Target, the ferredoxin-type protein NapF from Alphaproteobacteria: MSHKPARRSFLRGRFTRSNVMRPPGALTPDDFAETCTKCDACIKACPEAIIFHDEDGLPKVDLAKGECTFCGVCASVCEPEAILPASGWNWRAKPTSSCLNLQGITCRTCEDQCEQRAIRFRPQLNGRADITFDSDSCIGCGACAAACPAGAVAFHQVTPQHSEEKPC

Starting minibinder: QELEREIRRGRRRVRRLTRRYMRHARRMAREDGEDLSEDEIKAKALEISLMSIGNMYKNPEVRRALIEEALRVLQ

Structure prediction before any mutation:
């Protein structure tokens, strides 16, 4: 391996994605990486047990393992303040091509799990159904992903809005 | 009709989560070496439940019903 140093750097560079799902309230990606001490306090304290190590040992959220209830415990135990309370969560669910309905197998599990009613099924001519996820209604909790038998729910980031002001 | 169904689903969820938060609070107290009373454990679990309810449900009537459910679990 010492004879292929550029290959390792290239693979590392390709795996350093800016969009790793951090615990709710985490600083921006660069600030988080600089501030987190990798103490594992948030991993141990998460009541839903959905926080794991990424490739660099930093905490990441895996919503395939369970939902986030936005309880704030991860922020409360983060001594270095790499995770702060009351920050926005800009992750939203979207379907992937692995969805069973796109394979001709009837499944509405994600719709059943979504208390925000952000997931809709639309019939197609051939008896299949298209699914849509409404990013405006979605809160990004991941209940749909945790329940999906095919692992067909991914997440994407949405642009922050002036939603810091709480509606009454 | 829709409001009543949301409250019913939310009640089941909040019961499950609040019981989990009780277990969590006991575990954290043990790991921190704190000798907390049962009332103190309940207070920590309630705090976690209230935060989750406030962040997951925006309708005030739903929030109120779910807060009452969390309190009922913790009696």
């Amino acid at each position: 391996m010492s004879h292929k140093p550029a290959r390792r750097s290239f693979l590392r560079g390709r795996f350093t994605r800016s969009n790793v799902m951090r615990p709710p309230g985490a600083l921006t990606p660069d600030d988080f990486a600089e501030t987190c001490t990798k103490c594992d306090a948030c991993i141990k304290a998460c009541p839903e047990a959905i926080i794991f190590h990424d490739e660099d040992g930093l905490p990441k959220v895996d919503l395939a393992k369970g939902e986030c209830t936005f309880c704030g415990v991860c922020a409360s135990v983060c001594e270095p303040e790499a995770i702060l309370p009351a920050s926005g969560w800009n992750w939203r669910a979207k379907p992937t091509s692995s969805c069973l309905n796109l394979q001709g197998i009837t499944c509405r599990t994600c719709e059943d799990q979504c208390e925000q009613r952000a997931i809709r099924f639309r019939p197609q001519l051939n008896g299949r159904a298209d699914i849509t996820f409404d990013s405006d209604s979605c809160i990004g909790c991941g209940a749909c992903a945790a329940a999906c038998p095919a692992g067909a729910v991914a997440f994407h980031q949405v642009t922050p809005q002036h939603s810091e002001e709480k509606p009454c | 009709q829709e409001l009543e169904r949301e409250i019913r689903r939310g009640r089941r969820r909040v019961r499950r989560l609040t019981r989990r938060y009780m277990r969590h609070a006991r575990r954290m107290a043990r790991e921190d070496g704190e000798d907390l009373s049962e009332d103190e454990i309940k207070a920590k679990a309630l705090e976690i439940s209230l935060m989750s309810i406030g962040n997951m449900y925006k309708n005030p009537e739903v929030r109120r019903a779910l807060i009452e459910e969390a309190l009922r679990v913790l009696q």

The site consists mostly of target loops. The binder's first helix runs past target Glu115, Glu67, Glu48, Pro47 and Ala45, while its second lies against target Thr69, Phe70, Cys71, Val73 and Ile139. All structures here are computed, and the effects on binding are estimates that no experiment has tested.

## Round 1: Arg20Phe and Arg27Trp

The Arg20Phe/Arg27Trp variant will presumably bind far more weakly than the starting design. Binder Arg20 forms a salt bridge with target Glu48, and binder Arg27 hydrogen-bonds to the backbone of target Lys44. The variant has no reliable modeled pose. Losing the charge pair is one plausible cause, and the added bulk is another.

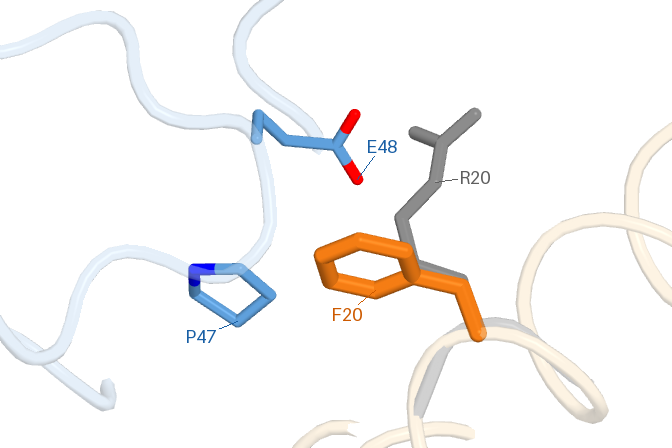
Arg20Phe laid onto the parent's pose near target Pro47 and Glu48, with the old side chain gray, the new one orange and target residues blue. Here and below, any dashes link polar atoms that lie close in one sampled model; the text counts only contacts that most of the models share.

## Round 2: Arg13Leu and Ser52Gly

With Arg13Leu and Ser52Gly, the binder is predicted to hold the target much more loosely. In the parent sequence, Arg13 pairs with target Glu67 and Glu115, and Ser52 hydrogen-bonds to target Thr69 and its backbone. Neither new side chain can do this, and glycine may also loosen the helix. No convincing complex emerges.

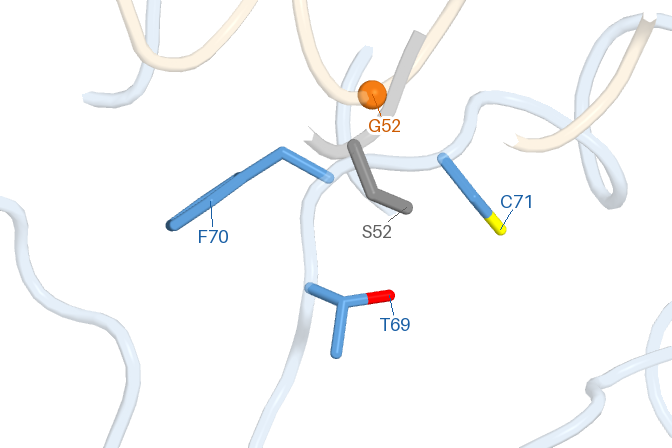
Ser52Gly beside target Thr69, Phe70 and Cys71.

## Round 3: Ser52Lys and Met56Leu

For Ser52Lys with Met56Leu, computed binding is far lower. Binder Ser52 sits close against target Thr69, where a long lysine may not fit. Binder Met56 rests on target Thr69 and Ile139, which branched leucine may reach less easily. The variant's placement is uncertain, so both explanations are tentative.

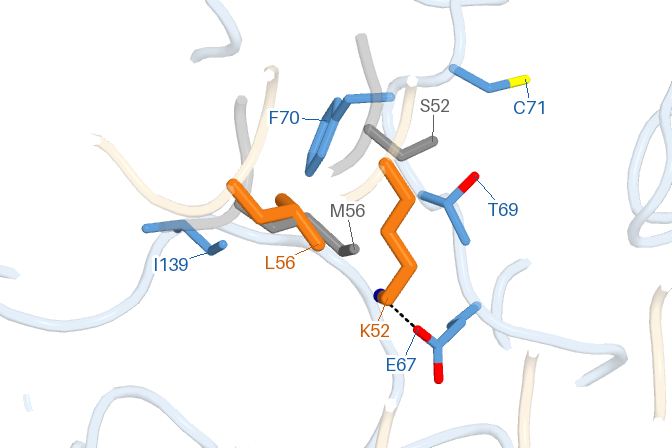
Ser52Lys and Met56Leu near target Thr69, Phe70 and Ile139.

## Round 4: His24Ile and Ser52Ala

His24Ile with Ser52Ala leaves predicted affinity diminished. Binder Ile24 still touches target Pro47 but lacks the histidine's hydrogen bond to the backbone of target Ala45. Binder Ala52 lies against target Thr69 and Cys71 without serine's hydrogen bonds. Binder Arg13 and Tyr57 also lose their polar links to target Glu115, so the cost may be spread across the interface.

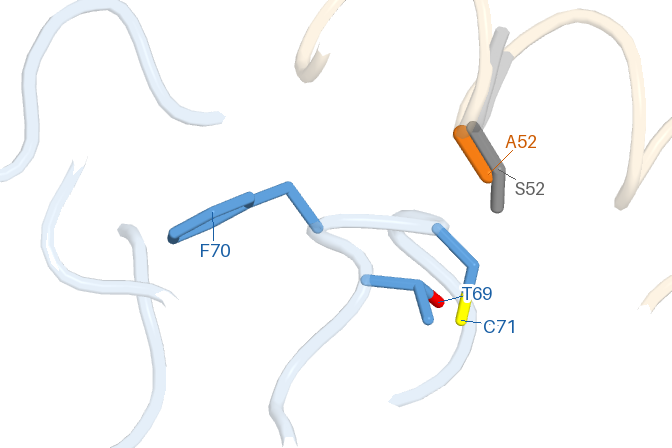
Ser52Ala next to target Thr69, Phe70 and Cys71.

## Round 5: Arg16Thr and Met51Leu

The Arg16Thr/Met51Leu variant is expected to bind more weakly than the parent sequence. Binder Arg16 only grazes target Glu67, and threonine makes no lasting contact. Binder Leu51 meets target Cys71 just as methionine does. These small differences do not clearly explain the decline.

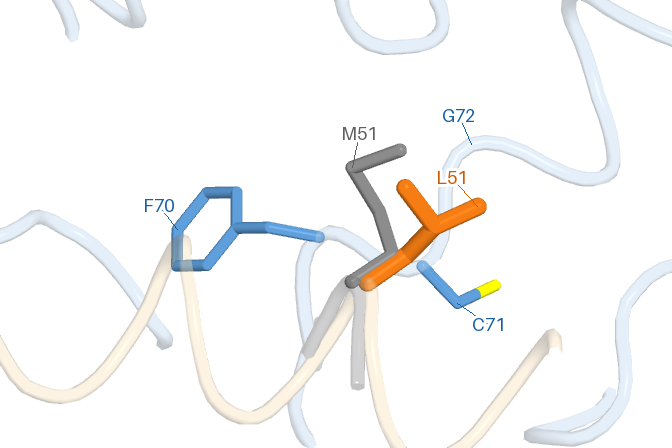
Met51Leu near target Phe70, Cys71 and Gly72.

## Round 6: Arg20Lys and Arg27Gln

With Arg20Lys and Arg27Gln, the binder is predicted to hold the target more tightly. Binder Lys20 keeps the salt bridge to target Glu48, while binder Gln27 gives up the hydrogen bond to target Lys44. The bridge from binder Glu2 to target Arg117 also goes. The contacts do not account for the gain, but they suggest that these two links are dispensable. Both edits enter the parent sequence.

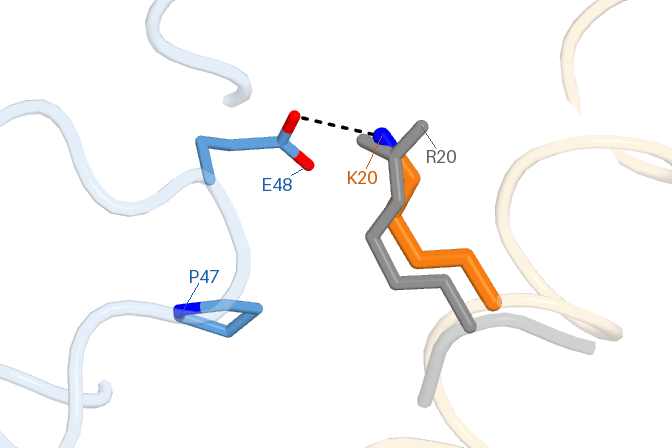
Arg20Lys beside target Pro47 and Glu48.

## Round 7: Arg5His and Tyr21His

For Arg5His with Tyr21His, modeled binding is lower. Binder position 5 has no steady contact before or after. Binder His21 still lies on target Pro47 but loses tyrosine's hydrogen bond to target Thr69. The shorter side chain probably cannot span both, making this the likelier source of the loss.

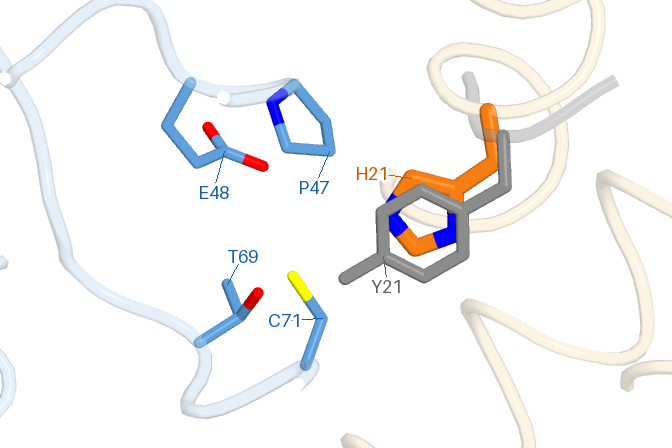
Tyr21His near target Pro47, Thr69 and Cys71.

## Round 8: Arg9Thr and Arg13Leu

Arg9Thr with Arg13Leu sharply reduces predicted affinity. Binder Thr9 removes a positive charge from beside target Arg117 but makes little contact. Binder Leu13 leans on target Glu115 without the salt bridges to it and Glu67, and binder Tyr57 loses its hydrogen bond to that same Glu115. A purely hydrophobic side chain may suit this acidic patch poorly.

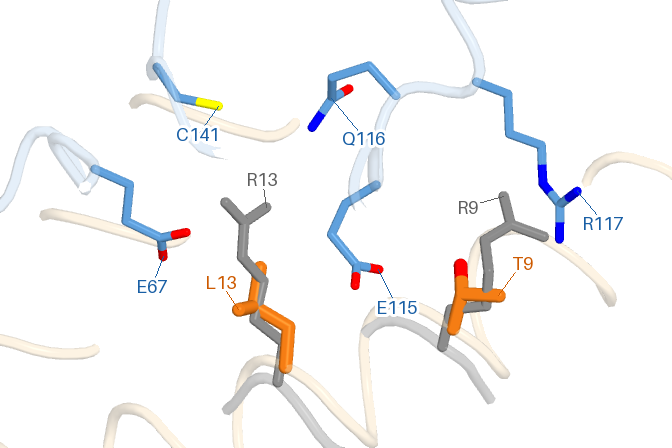
Arg9Thr and Arg13Leu near target Glu67, Glu115 and Arg117.

## Round 9: Gly10Thr and Met51Leu

The Gly10Thr/Met51Leu variant will presumably bind far more weakly than the parent sequence. Binder Thr10 presses on target Glu115, which glycine only brushes, and binder Leu51 again touches target Cys71. A salt bridge that the parent makes between binder Arg16 and target Glu67 disappears. Threonine may crowd the helix, although leucine, shared with round 5, is also suspect.

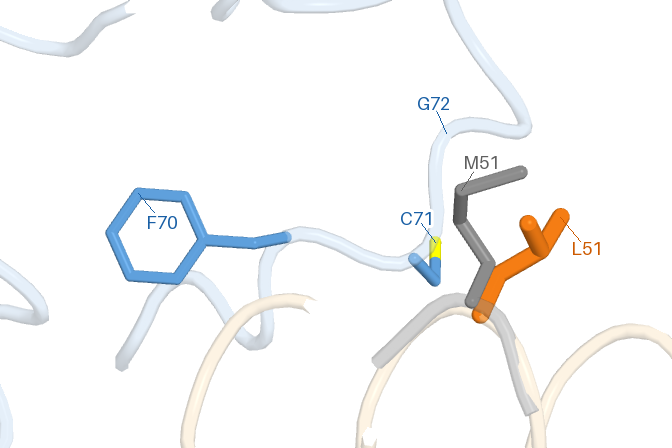
Met51Leu beside target Phe70, Cys71 and Gly72.

## Round 10: His24Ile and Ser52Ala

With His24Ile and Ser52Ala on the current parent sequence, predicted binding is about unchanged, and the edits are not kept. The hydrogen bonds to the backbone of target Ala45 and Thr69 vanish, as in round 4. This time, however, binder Tyr21 gains contact with target Cys71, and binder Gln27 bonds to the backbone of target Lys44. These gains may compensate, illustrating how the same edits can fare differently in another background.

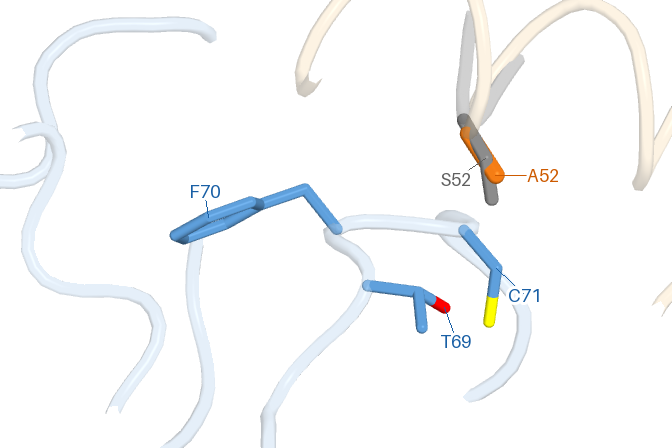
Ser52Ala near target Thr69, Phe70 and Cys71.

## Round 11: Lys20Tyr and Met56Leu

For Lys20Tyr with Met56Leu, computed binding is much lower, and no dependable pose is found. Tyrosine cannot replace binder Lys20 in the salt bridge with target Glu48, and leucine alters the side chain resting on target Thr69 and Ile139. The edits echo rounds 1 and 3, and either could be responsible.

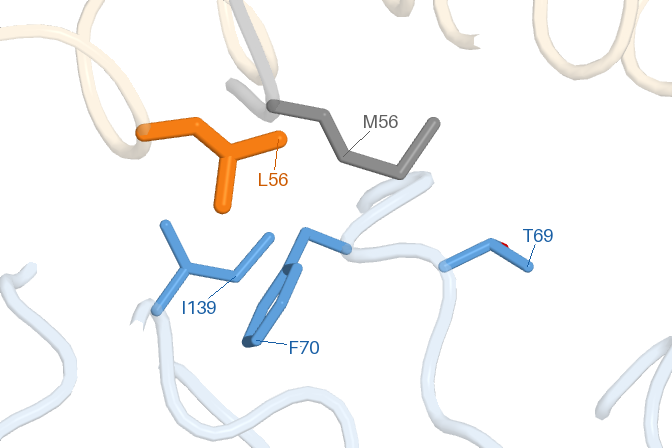
Met56Leu near target Thr69, Phe70 and Ile139.

## Round 12: Arg13Asn and Ile48Asn

Arg13Asn with Ile48Asn improves predicted affinity. Binder Asn13 stays against target Glu115 without either salt bridge, so a positive charge here is not essential. Binder Asn48 trades isoleucine's packing on target Cys71 and Val73 for a hydrogen bond to the Cys71 backbone.

Nearby, binder Ser52 gains a backbone-to-backbone hydrogen bond with target Phe70, while binder Asn55 loses its own bond to that residue. The second helix may be settling into a better fit along the loop, though neither edit can be credited alone. Both join the parent sequence.

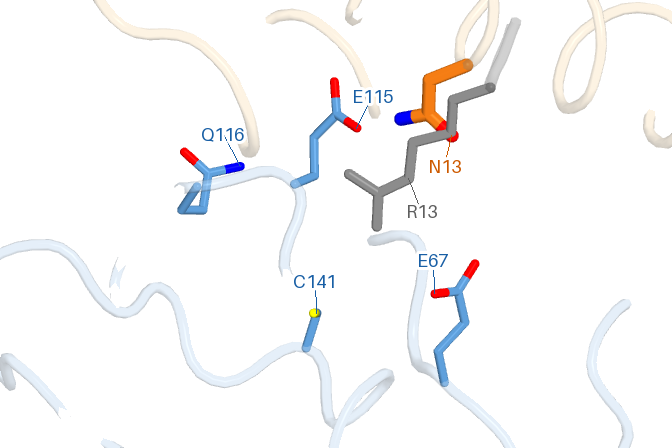
Arg13Asn near target Glu67, Glu115 and Gln116.

## Round 13: His24Met and Met28Leu

The His24Met/Met28Leu variant is expected to bind more weakly than the parent sequence. Binder Met24 covers target Ala45 and Pro47 but loses histidine's backbone hydrogen bond and its contact with target Val73. Binder Leu28 still meets target Ala45. The loss of the bond from binder Tyr57 to target Glu115 may also contribute.

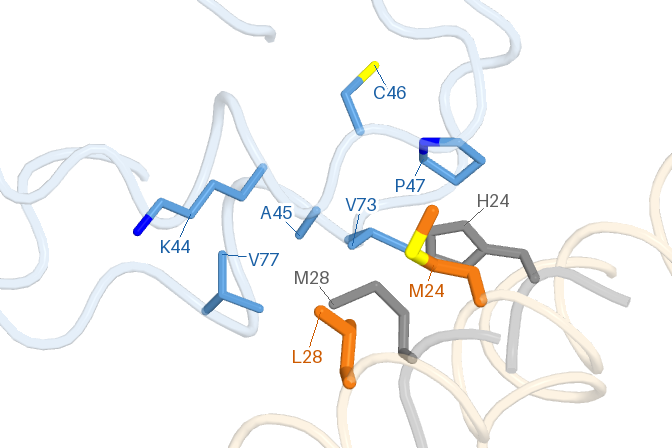
His24Met and Met28Leu near target Ala45, Pro47 and Val73.

## Round 14: His24Phe and Ser52Ala

With His24Phe and Ser52Ala, the binder is predicted to hold the target far more loosely. Binder Phe24 spreads over target Ala45, Cys46 and Pro47 without a hydrogen bond, and binder Ala52 only skims the target's Thr69 loop. Binder Met28 leaves target Ala45, and binder Asn48 loses its bond to target Cys71. The larger ring may be displacing both helices.

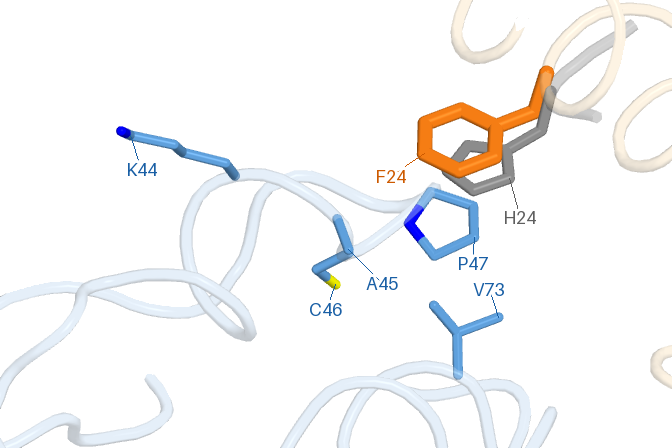
His24Phe against target Ala45, Cys46 and Pro47.

## Round 15: Arg9Glu and Gly10Asn

For Arg9Glu with Gly10Asn, modeled binding is lower. Binder Glu9 turns a like-charge encounter with target Arg117 into a salt bridge, and binder Asn10, like glycine, scarcely reaches target Glu115. The contacts leave the decline unexplained, and an attractive new charge pair evidently does not guarantee a gain.

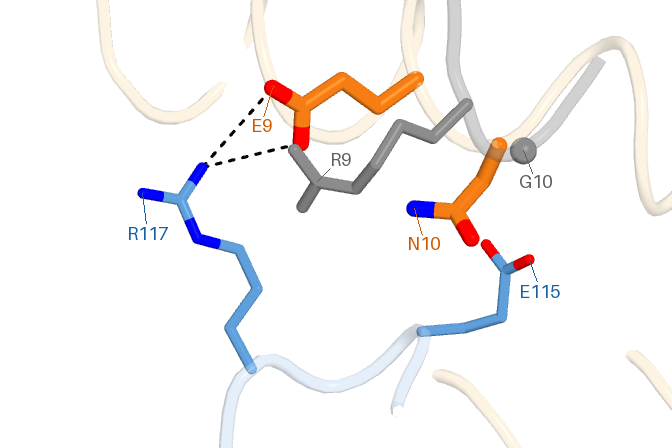
Arg9Glu and Gly10Asn near target Glu115 and Arg117.

## Round 16: Asn48Asp and Ser52Arg

Asn48Asp with Ser52Arg greatly diminishes predicted affinity and leaves no trustworthy pose. Aspartate lacks the amide donor with which binder Asn48 may engage the backbone of target Cys71. Arginine puts a long, charged side chain where binder Ser52 closely approaches target Thr69 and Phe70, recalling the lysine of round 3.

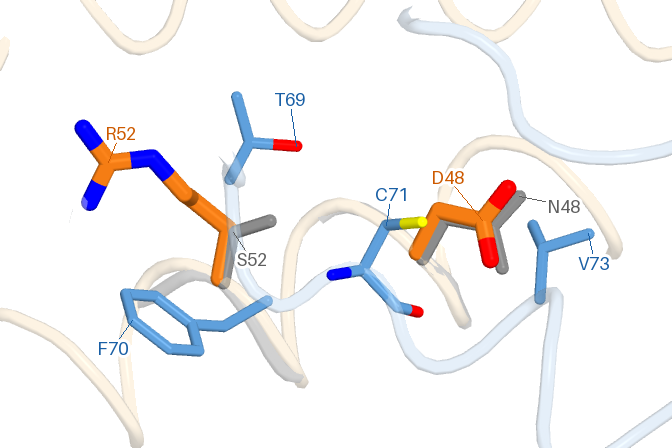
Asn48Asp and Ser52Arg laid onto the parent's pose near target Thr69, Phe70, Cys71 and Val73.

## The final design

The best design comes from round 12 and carries Arg13Asn, Arg20Lys, Arg27Gln and Ile48Asn. It is predicted to bind far better than the starting design, with a confidently modeled interface.

Final sequence: QELEREIRRGRRNVRRLTRKYMRHARQMAREDGEDLSEDEIKAKALENSLMSIGNMYKNPEVRRALIEEALRVLQ

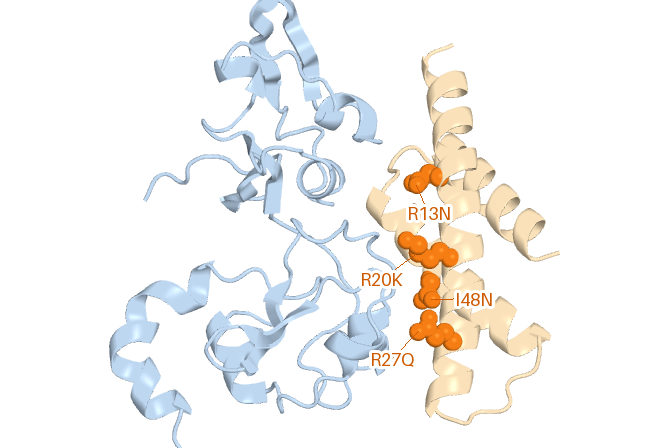
The whole final complex, with the target pale blue, the binder pale orange and the side chains that differ from the start as orange spheres.

Because the edits come in pairs, preferences at single positions remain inferences. Along the target loop from Thr69 to Cys71, the predictions favor compact, neutral hydrogen-bonding residues, namely binder Asn48 and Ser52. Binder Met51, Asn55 and Met56 flank them, lying on target Cys71, Phe70 and Ile139, respectively.

On the first helix, the predictions favor a positive residue at binder position 20 facing target Glu48, tyrosine at 21 spanning target Pro47 and Thr69, and histidine at 24 reaching the backbone of target Ala45, although isoleucine is tolerated in one background. Around target Glu115 and Glu67, they favor a polar residue at binder position 13, supported by binder Arg16 and Tyr57.

The predictions argue against aromatic residues at binder position 20, phenylalanine at 24, leucine at 13, 51 or 56, long charged side chains at 52, and replacing Gly10. Overall, they favor polar groups that reach this target's exposed backbone and acidic side chains over added hydrophobic bulk.